Substitutions in a minibinder against Mini-ribonuclease 3

The target is Mini-ribonuclease 3 from Clostridia.

Target sequence: MEKSMMGFLENTELLTKEGVLSLSPLVLAFIGDAVYSLYIRTKIVAQKNQPVNFLHKETVKYVKAKAQAESVKRIYDLLSEEEKDIVRRGRNMKSNTTPKGVEVQAYRYATGFEALLGYLYLAGEFERLKNILELSVQVIEE

Starting binder sequence: DNAEMEIAKLIYKIIVLLVKVKESPDPSEEDVRELQSAIEELIEKAKENDNEEALEVARALQEQAQ

Predicted starting complex, target first:
């Protein structure tokens, strides 16, 4: 699944780990949001044929800020020190664009989660990315 | 939506350019100009589409490019 999902993306430049780490957490989170959404949507579609509105409702259960915050909080102690730093940087970003109806703390944790996913994707850490995605989904499904 | 996809592609292009420019000890004037032009394009597209998240990302990229 992960190789097929990543094969969806076209030719990408090989980016250095140091270069990716230097990116703003908000930039990393933007990429991570797309990565997670694709993973979740692919997972939901693969289960069974369902109406489109059901697929949207199921996807939201995983990708909403509160769910992402729960996932990253539950897996935090399993992260490396580097990964924890990325999550903390994302949590500590100031943002003028917190969505209406979303608690500020949930949004900050979700940004940390997405920044981690964005980092892993851009740095080419696909095996680690797969493991983190699986753990994150398990938190929501328990 | 074509606009959301084009914004995402532009952001990725800018990320690649930014990392290359910042890691180069002597980036070409053309690469620097291309980076700046792409960021300006992203800002305009984000504004045209009332995409506040993309605008925040664009400004973060702009700050890092300086």
């Amino acid at each position: 699944m992960e190789k097929s999902m990543m094969g969806f993306l076209e030719n990408t430049e090989l980016l250095t780990k140091e270069g990716v780490l230097s990116l703003s957490p908000l930039v990393l989170a933007f990429i991570g949001d797309a990565v997670y959404s694709l993973y979740i949507r692919t997972k939901i579609v693969a289960q069974k044929n369902q109406p489109v509105n059901f697929l949207h409702k199921e996807t939201v259960k995983y990708v909403k800020a509160k769910a992402q915050a729960e996932s990253v909080k539950r897996i935090y102690d399993l992260l490396s020190e580097e990964e924890k730093d990325i999550v903390r940087r994302g949590r500590n970003m100031k943002s003028n664009t917190t969505p209406k109806g979303v608690e500020v703390q949930a949004y900050r944790y979700a940004t940390g989660f997405e920044a981690l996913l964005g980092y892993l994707y851009l740095a080419g850490e696909f095996e680690r990315l797969k493991n983190i995605l699986e753990l994150s989904v398990q938190v929501i499904e328990e | 939506d074509n606009a959301e996809m084009e914004i995402a592609k532009l952001i990725y292009k800018i990320i690649v350019l930014l990392v290359k420019v910042k890691e180069s000890p002597d980036p070409s004037e053309e690469d620097v100009r291309e980076l700046q032009s792409a960021i300006e394009e992203l800002i305009e597209k984000a504004k045209e589409n009332d995409n506040e998240e993309a605008l925040e990302v664009a400004r973060a990229l702009q700050e890092q490019a300086q």

The structures and binding effects described here all come from computed predictions, not from measurements.

1. Problem: Will E23R let the binder engage the target more strongly? Solution: No, it is predicted to bind less strongly. In the starting design, E23 on binder helix 1 rests against target T16 and hydrogen-bonds to it and to the backbone of target G19. Arginine still touches T16 but makes neither hydrogen bond, which probably accounts for the setback. The starting design remains the current lead.

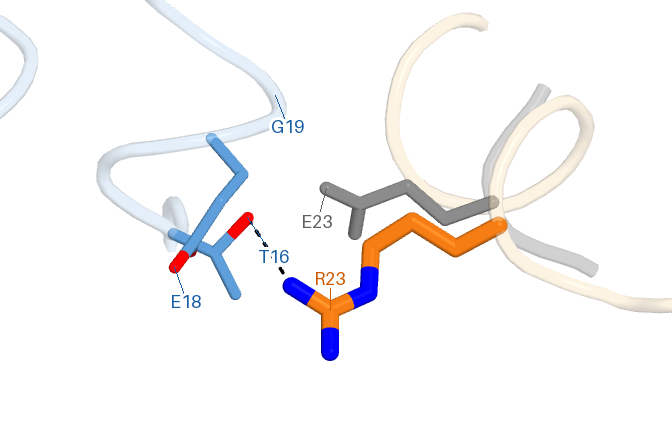
Binder substitution E23R is shown near target T16, E18 and G19, with the old side chain in gray, the new one in orange and target residues in blue. Only one of the repeated predictions is pictured each time, with dashes for its possible hydrogen bonds; a bond that most other predictions lack is treated as absent in the text.

2. Problem: Is K45L a gain-of-affinity substitution? Solution: No, predicted affinity is essentially unchanged. Position 45 lies on binder helix 2, where neither lysine nor leucine keeps up any contact with the target. The added hydrophobic surface presumably has nothing on the target to bury itself against. K45 stays.

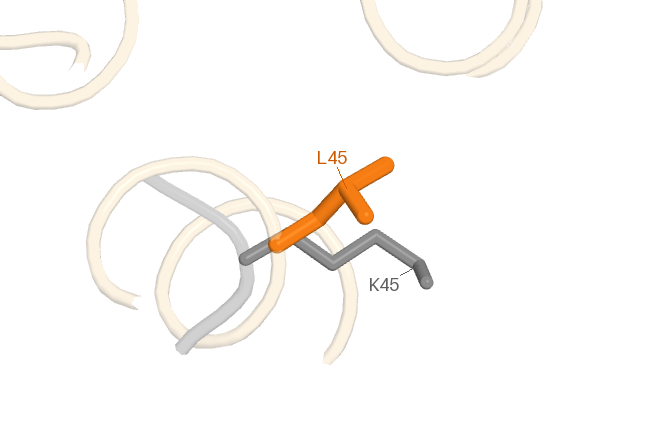
Binder substitution K45L is shown, with no target residue near enough to draw.

3. Problem: Report the expected binding outcome of I11V relative to the current lead. Solution: Binding is likely improved. On binder helix 1, both isoleucine and valine lie against target F30, but valine is shorter by a carbon. New contacts appear around it: binder I7 and E53 reach F30, and binder V57 reaches target V27. The smaller side chain may let the neighboring residues settle closer to this hydrophobic patch. I11V is carried forward.

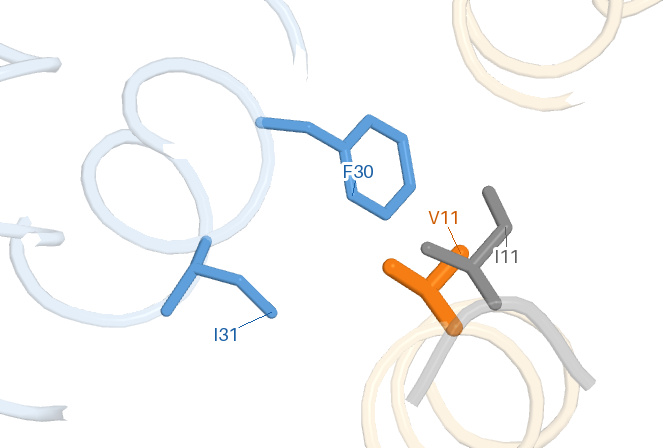
Binder substitution I11V is shown beside target F30 and I31.

4. Problem: Will V11M let the binder engage the target more strongly? Solution: No, it is predicted to bind far less strongly. Methionine still meets target F30, but binder E53 loses its contact with that ring. Taken with the isoleucine result, this suggests a tight space that suits compact valine, where a longer side chain props the surfaces apart. The current lead keeps V11.

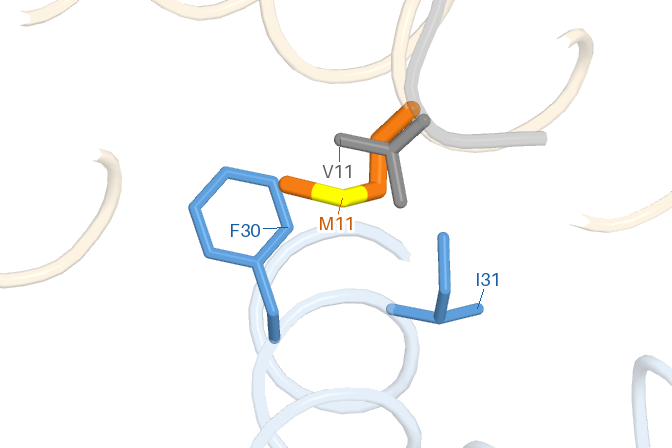
Binder substitution V11M is shown beside target F30 and I31.

5. Problem: Is V57G a gain-of-affinity substitution? Solution: No, it sharply reduces predicted affinity. V57 on binder helix 3 nestles against target V27 and F30. The glycine variant cannot be placed on the target with confidence, so its contacts are unknown. Glycine removes the nonpolar side chain and tends to destabilize helices, and either effect could contribute. V57 is retained.

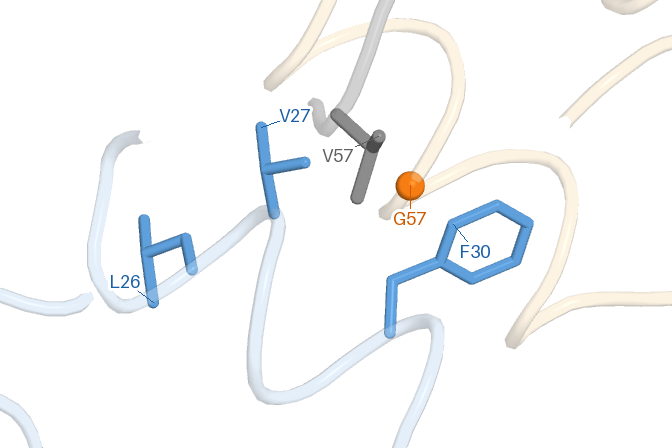
Binder substitution V57G is shown with target L26, V27 and F30.

6. Problem: Report the expected binding outcome of E53R relative to the current lead. Solution: Binding is likely improved. E53 on binder helix 3 touches target F30 but holds its negative charge close to that of target D33. Arginine lies against both residues and forms salt bridges with target D33 and E114. Binder Y12 also gains contact with target N11, and binder A54 with F30. Turning charge repulsion into attraction is the most plausible source of the gain. E53R joins I11V in the current lead.

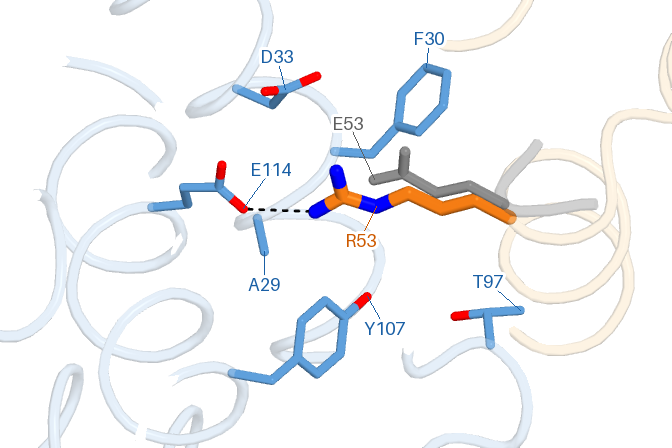
Binder substitution E53R is shown among target residues including F30, D33 and E114.

7. Problem: Will E56R let the binder engage the target more strongly? Solution: No, it is expected to bind about as strongly. E56 on binder helix 3 contacts target L26, S95 and T97, with hydrogen bonds to S95, T97 and the backbone of N96 in the same target loop. Arginine keeps only the L26 contact, and binder Y12 parts from target N11. These losses cost little, suggesting that the exposed hydrogen bonds offer scant advantage over bonds to water. E56 stays.

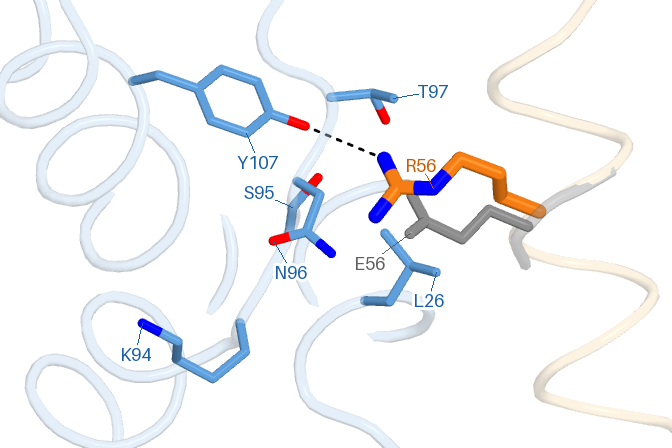
Binder substitution E56R is shown near target residues including L26, S95, N96 and T97.

8. Problem: Is R53P a gain-of-affinity substitution? Solution: No, computed affinity falls steeply. Proline has no lasting contact with the target, giving up both the packing against target F30 and the salt bridges to target D33 and E114. Because it lacks a backbone amide hydrogen, it may also distort binder helix 3. A new contact between binder I15 and target L122 evidently does not compensate. The current lead keeps R53.

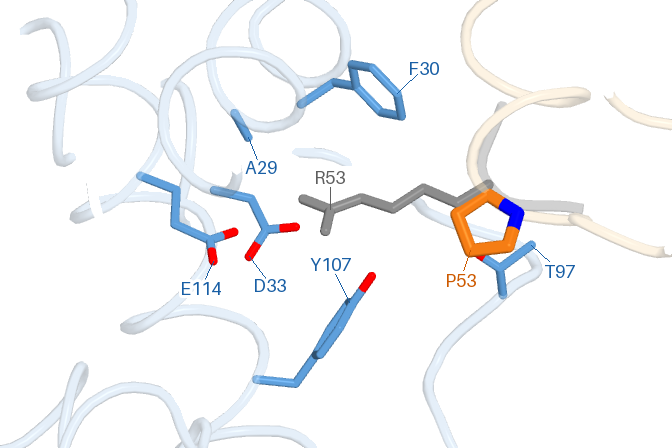
Binder substitution R53P is shown among target residues including F30, D33 and E114.

9. Problem: Report the expected binding outcome of N2I relative to the current lead. Solution: Binding is likely comparable. Position 2 sits at the beginning of binder helix 1, and neither asparagine nor isoleucine engages the target consistently from there. Binder Y12 loses its contact with target N11, at no apparent cost. The substitution is not kept.

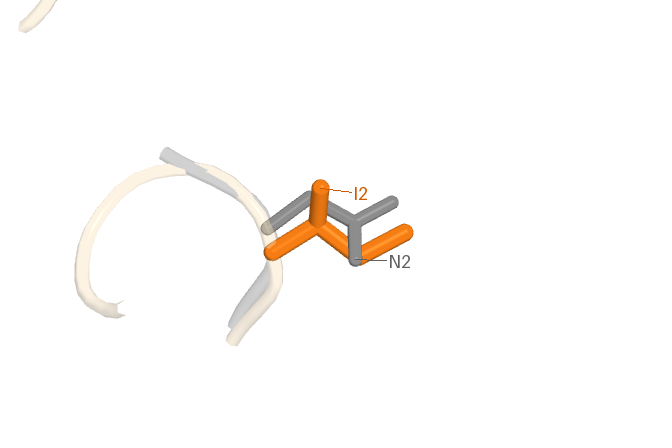
Binder substitution N2I is shown, with no target residue near enough to draw.

10. Problem: Will E23L let the binder engage the target more strongly? Solution: No, modelled binding is weaker. Leucine only grazes target T16, E18 and G19, and its side chain cannot replace the hydrogen bonds from glutamate to T16 and the G19 backbone. Binder A54 also loses contact with target F30. Since arginine and leucine both forfeit these hydrogen bonds and both fare worse, the polar fit of glutamate seems to matter here. E23 is retained.

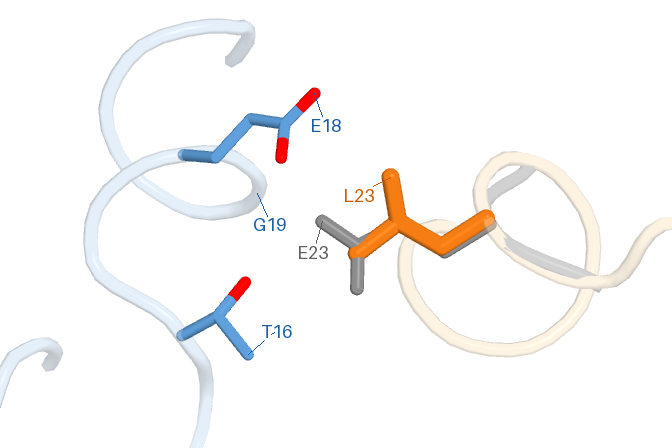
Binder substitution E23L is shown near target T16, E18 and G19.

11. Problem: Is A8V a gain-of-affinity substitution? Solution: Yes, predicted affinity improves. In the current lead, A8 on binder helix 1 only brushes target F30. Valine makes fuller contact with the ring and extends to target A34, while binder V16 gains contact with target E13. The branched side chain probably fills a nonpolar gap that alanine leaves open. The current lead becomes A8V+I11V+E53R.

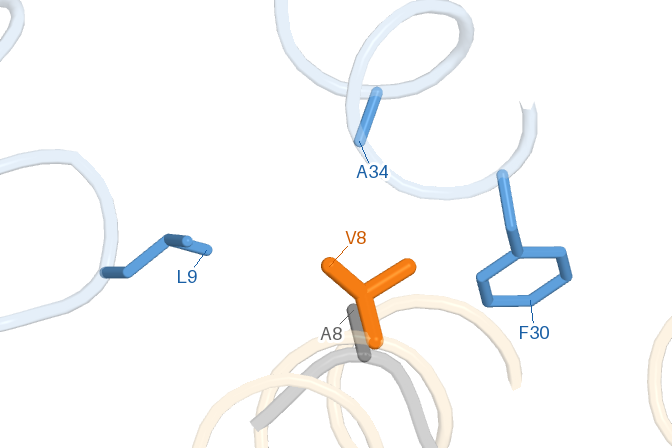
Binder substitution A8V is shown with target L9, F30 and A34.

12. Problem: Report the expected binding outcome of Y12K relative to the current lead. Solution: Binding is likely comparable. Y12 on binder helix 1 lies against target L9, N11 and L122 and hydrogen-bonds to N11. Lysine instead rests against target Y121 and hydrogen-bonds to it. One set of interactions appears to stand in for the other, with no net benefit. Y12 stays.

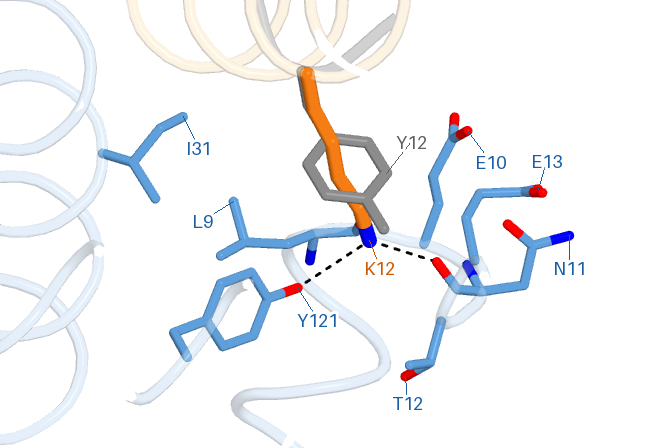
Binder substitution Y12K is shown near target residues including L9, N11 and Y121.

13. Problem: Will E4Y let the binder engage the target more strongly? Solution: No, it is predicted to bind about as strongly. E4, early in binder helix 1, has no persistent partner on the target. Tyrosine reaches far enough to hydrogen-bond to target D33 and touch target A34. The contacts do not explain why these additions bring no gain. The current lead keeps E4.

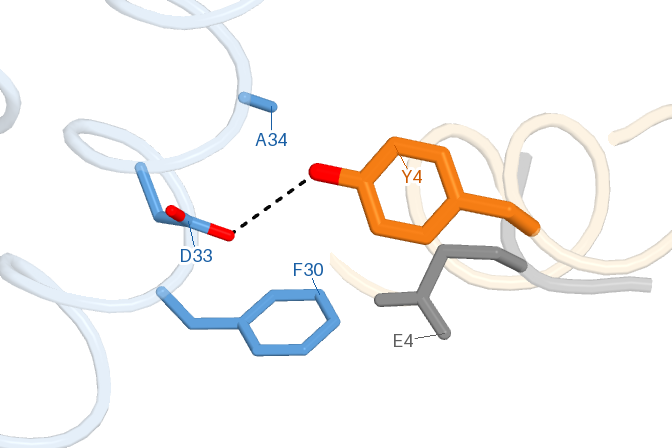
Binder substitution E4Y is shown with target F30, D33 and A34.

14. Problem: Is Y12L a gain-of-affinity substitution? Solution: No, computed affinity is about the same. Leucine keeps the contact with target L9 and adds target I31, but gives up target L122 and N11, including the hydrogen bond. Nearby, binder I15 gains target L15, while binder V16 loses target E13. With tyrosine, lysine and leucine performing alike, binder position 12 seems tolerant, perhaps because both polar and nonpolar partners are within reach. Y12 is retained.

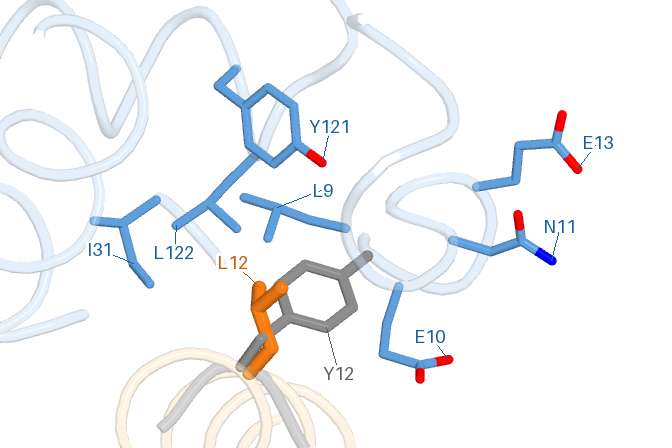
Binder substitution Y12L is shown near target residues including L9, N11, I31 and L122.

15. Problem: Report the expected binding outcome of E56D relative to the current lead. Solution: Binding is likely comparable. In the current lead, E56 touches target L26 and S95 and hydrogen-bonds to S95 and the backbone of target N96. Aspartate has the same charge but a shorter reach, and holds none of these contacts. Binder Y12 gains a hydrogen bond to the backbone of target N11. As with E56R, the result suggests that the bonds from position 56 to the target loop contribute little. E56 stays.

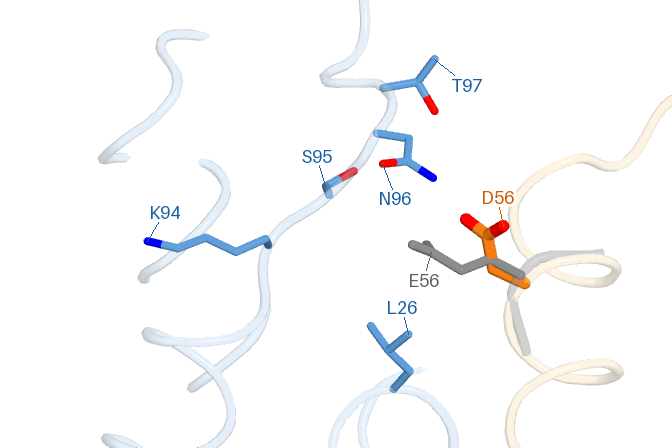
Binder substitution E56D is shown near target residues including L26, S95 and N96.

16. Problem: Will V19I let the binder engage the target more strongly? Solution: No, it is expected to bind about as strongly. V19 on binder helix 1 sits against target L15 and G19. Isoleucine preserves these contacts and also reaches target V20. The site appears to have room for the extra carbon but to gain little from it. The substitution is not kept.

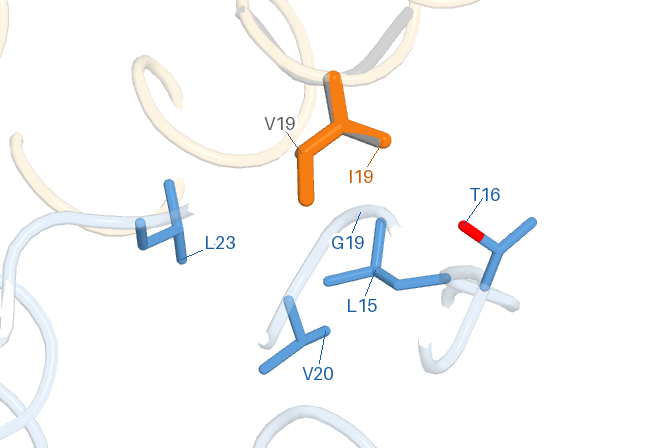
Binder substitution V19I is shown near target residues including L15, G19 and V20.

The best design overall is A8V+I11V+E53R. It is predicted to bind far better than the starting design, and its interface is modelled with confidence.

Final binder sequence: DNAEMEIVKLVYKIIVLLVKVKESPDPSEEDVRELQSAIEELIEKAKENDNERALEVARALQEQAQ

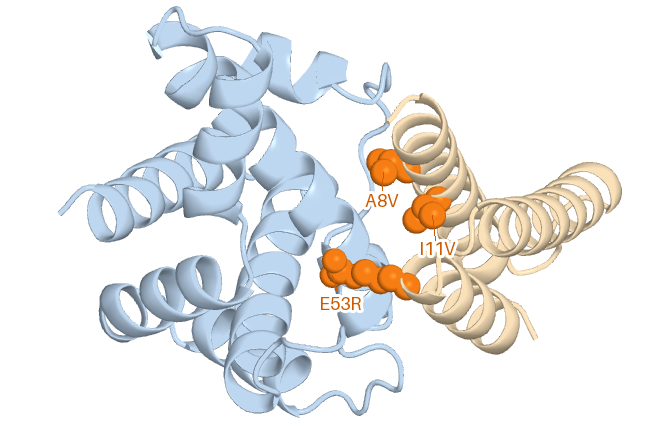
The whole final complex is shown with the target in pale blue, the binder in pale orange and the substituted side chains V8, V11 and R53 as orange spheres.

The predictions favor a binder whose helices 1 and 3 fit closely over the hydrophobic patch formed by target V27, F30 and I31. Binder I7, V8, V11, R53, A54 and V57 gather around F30, while binder I15 and L61 extend the cover over V27. The preferred size depends on the position: valine does better than the smaller alanine at binder position 8, and better than the larger isoleucine or methionine at position 11. At position 57, it does far better than glycine.

Among polar residues, the predictions favor arginine at binder position 53, facing the acidic target residues D33 and E114, and glutamate at binder position 23, hydrogen-bonded to target T16. Binder Q64 also hydrogen-bonds to the backbone of target S22 and S24, but no variant tests its importance. Binder positions 2, 4, 12, 19, 45 and 56 accept the substitutions tried with little predicted effect, so a contact gained or lost is not enough to judge a variant.

The binder changes to avoid, according to the predictions, are a long side chain at position 11, glycine at 57, proline or a negative charge at 53, and replacements at 23 that give up its hydrogen bonding.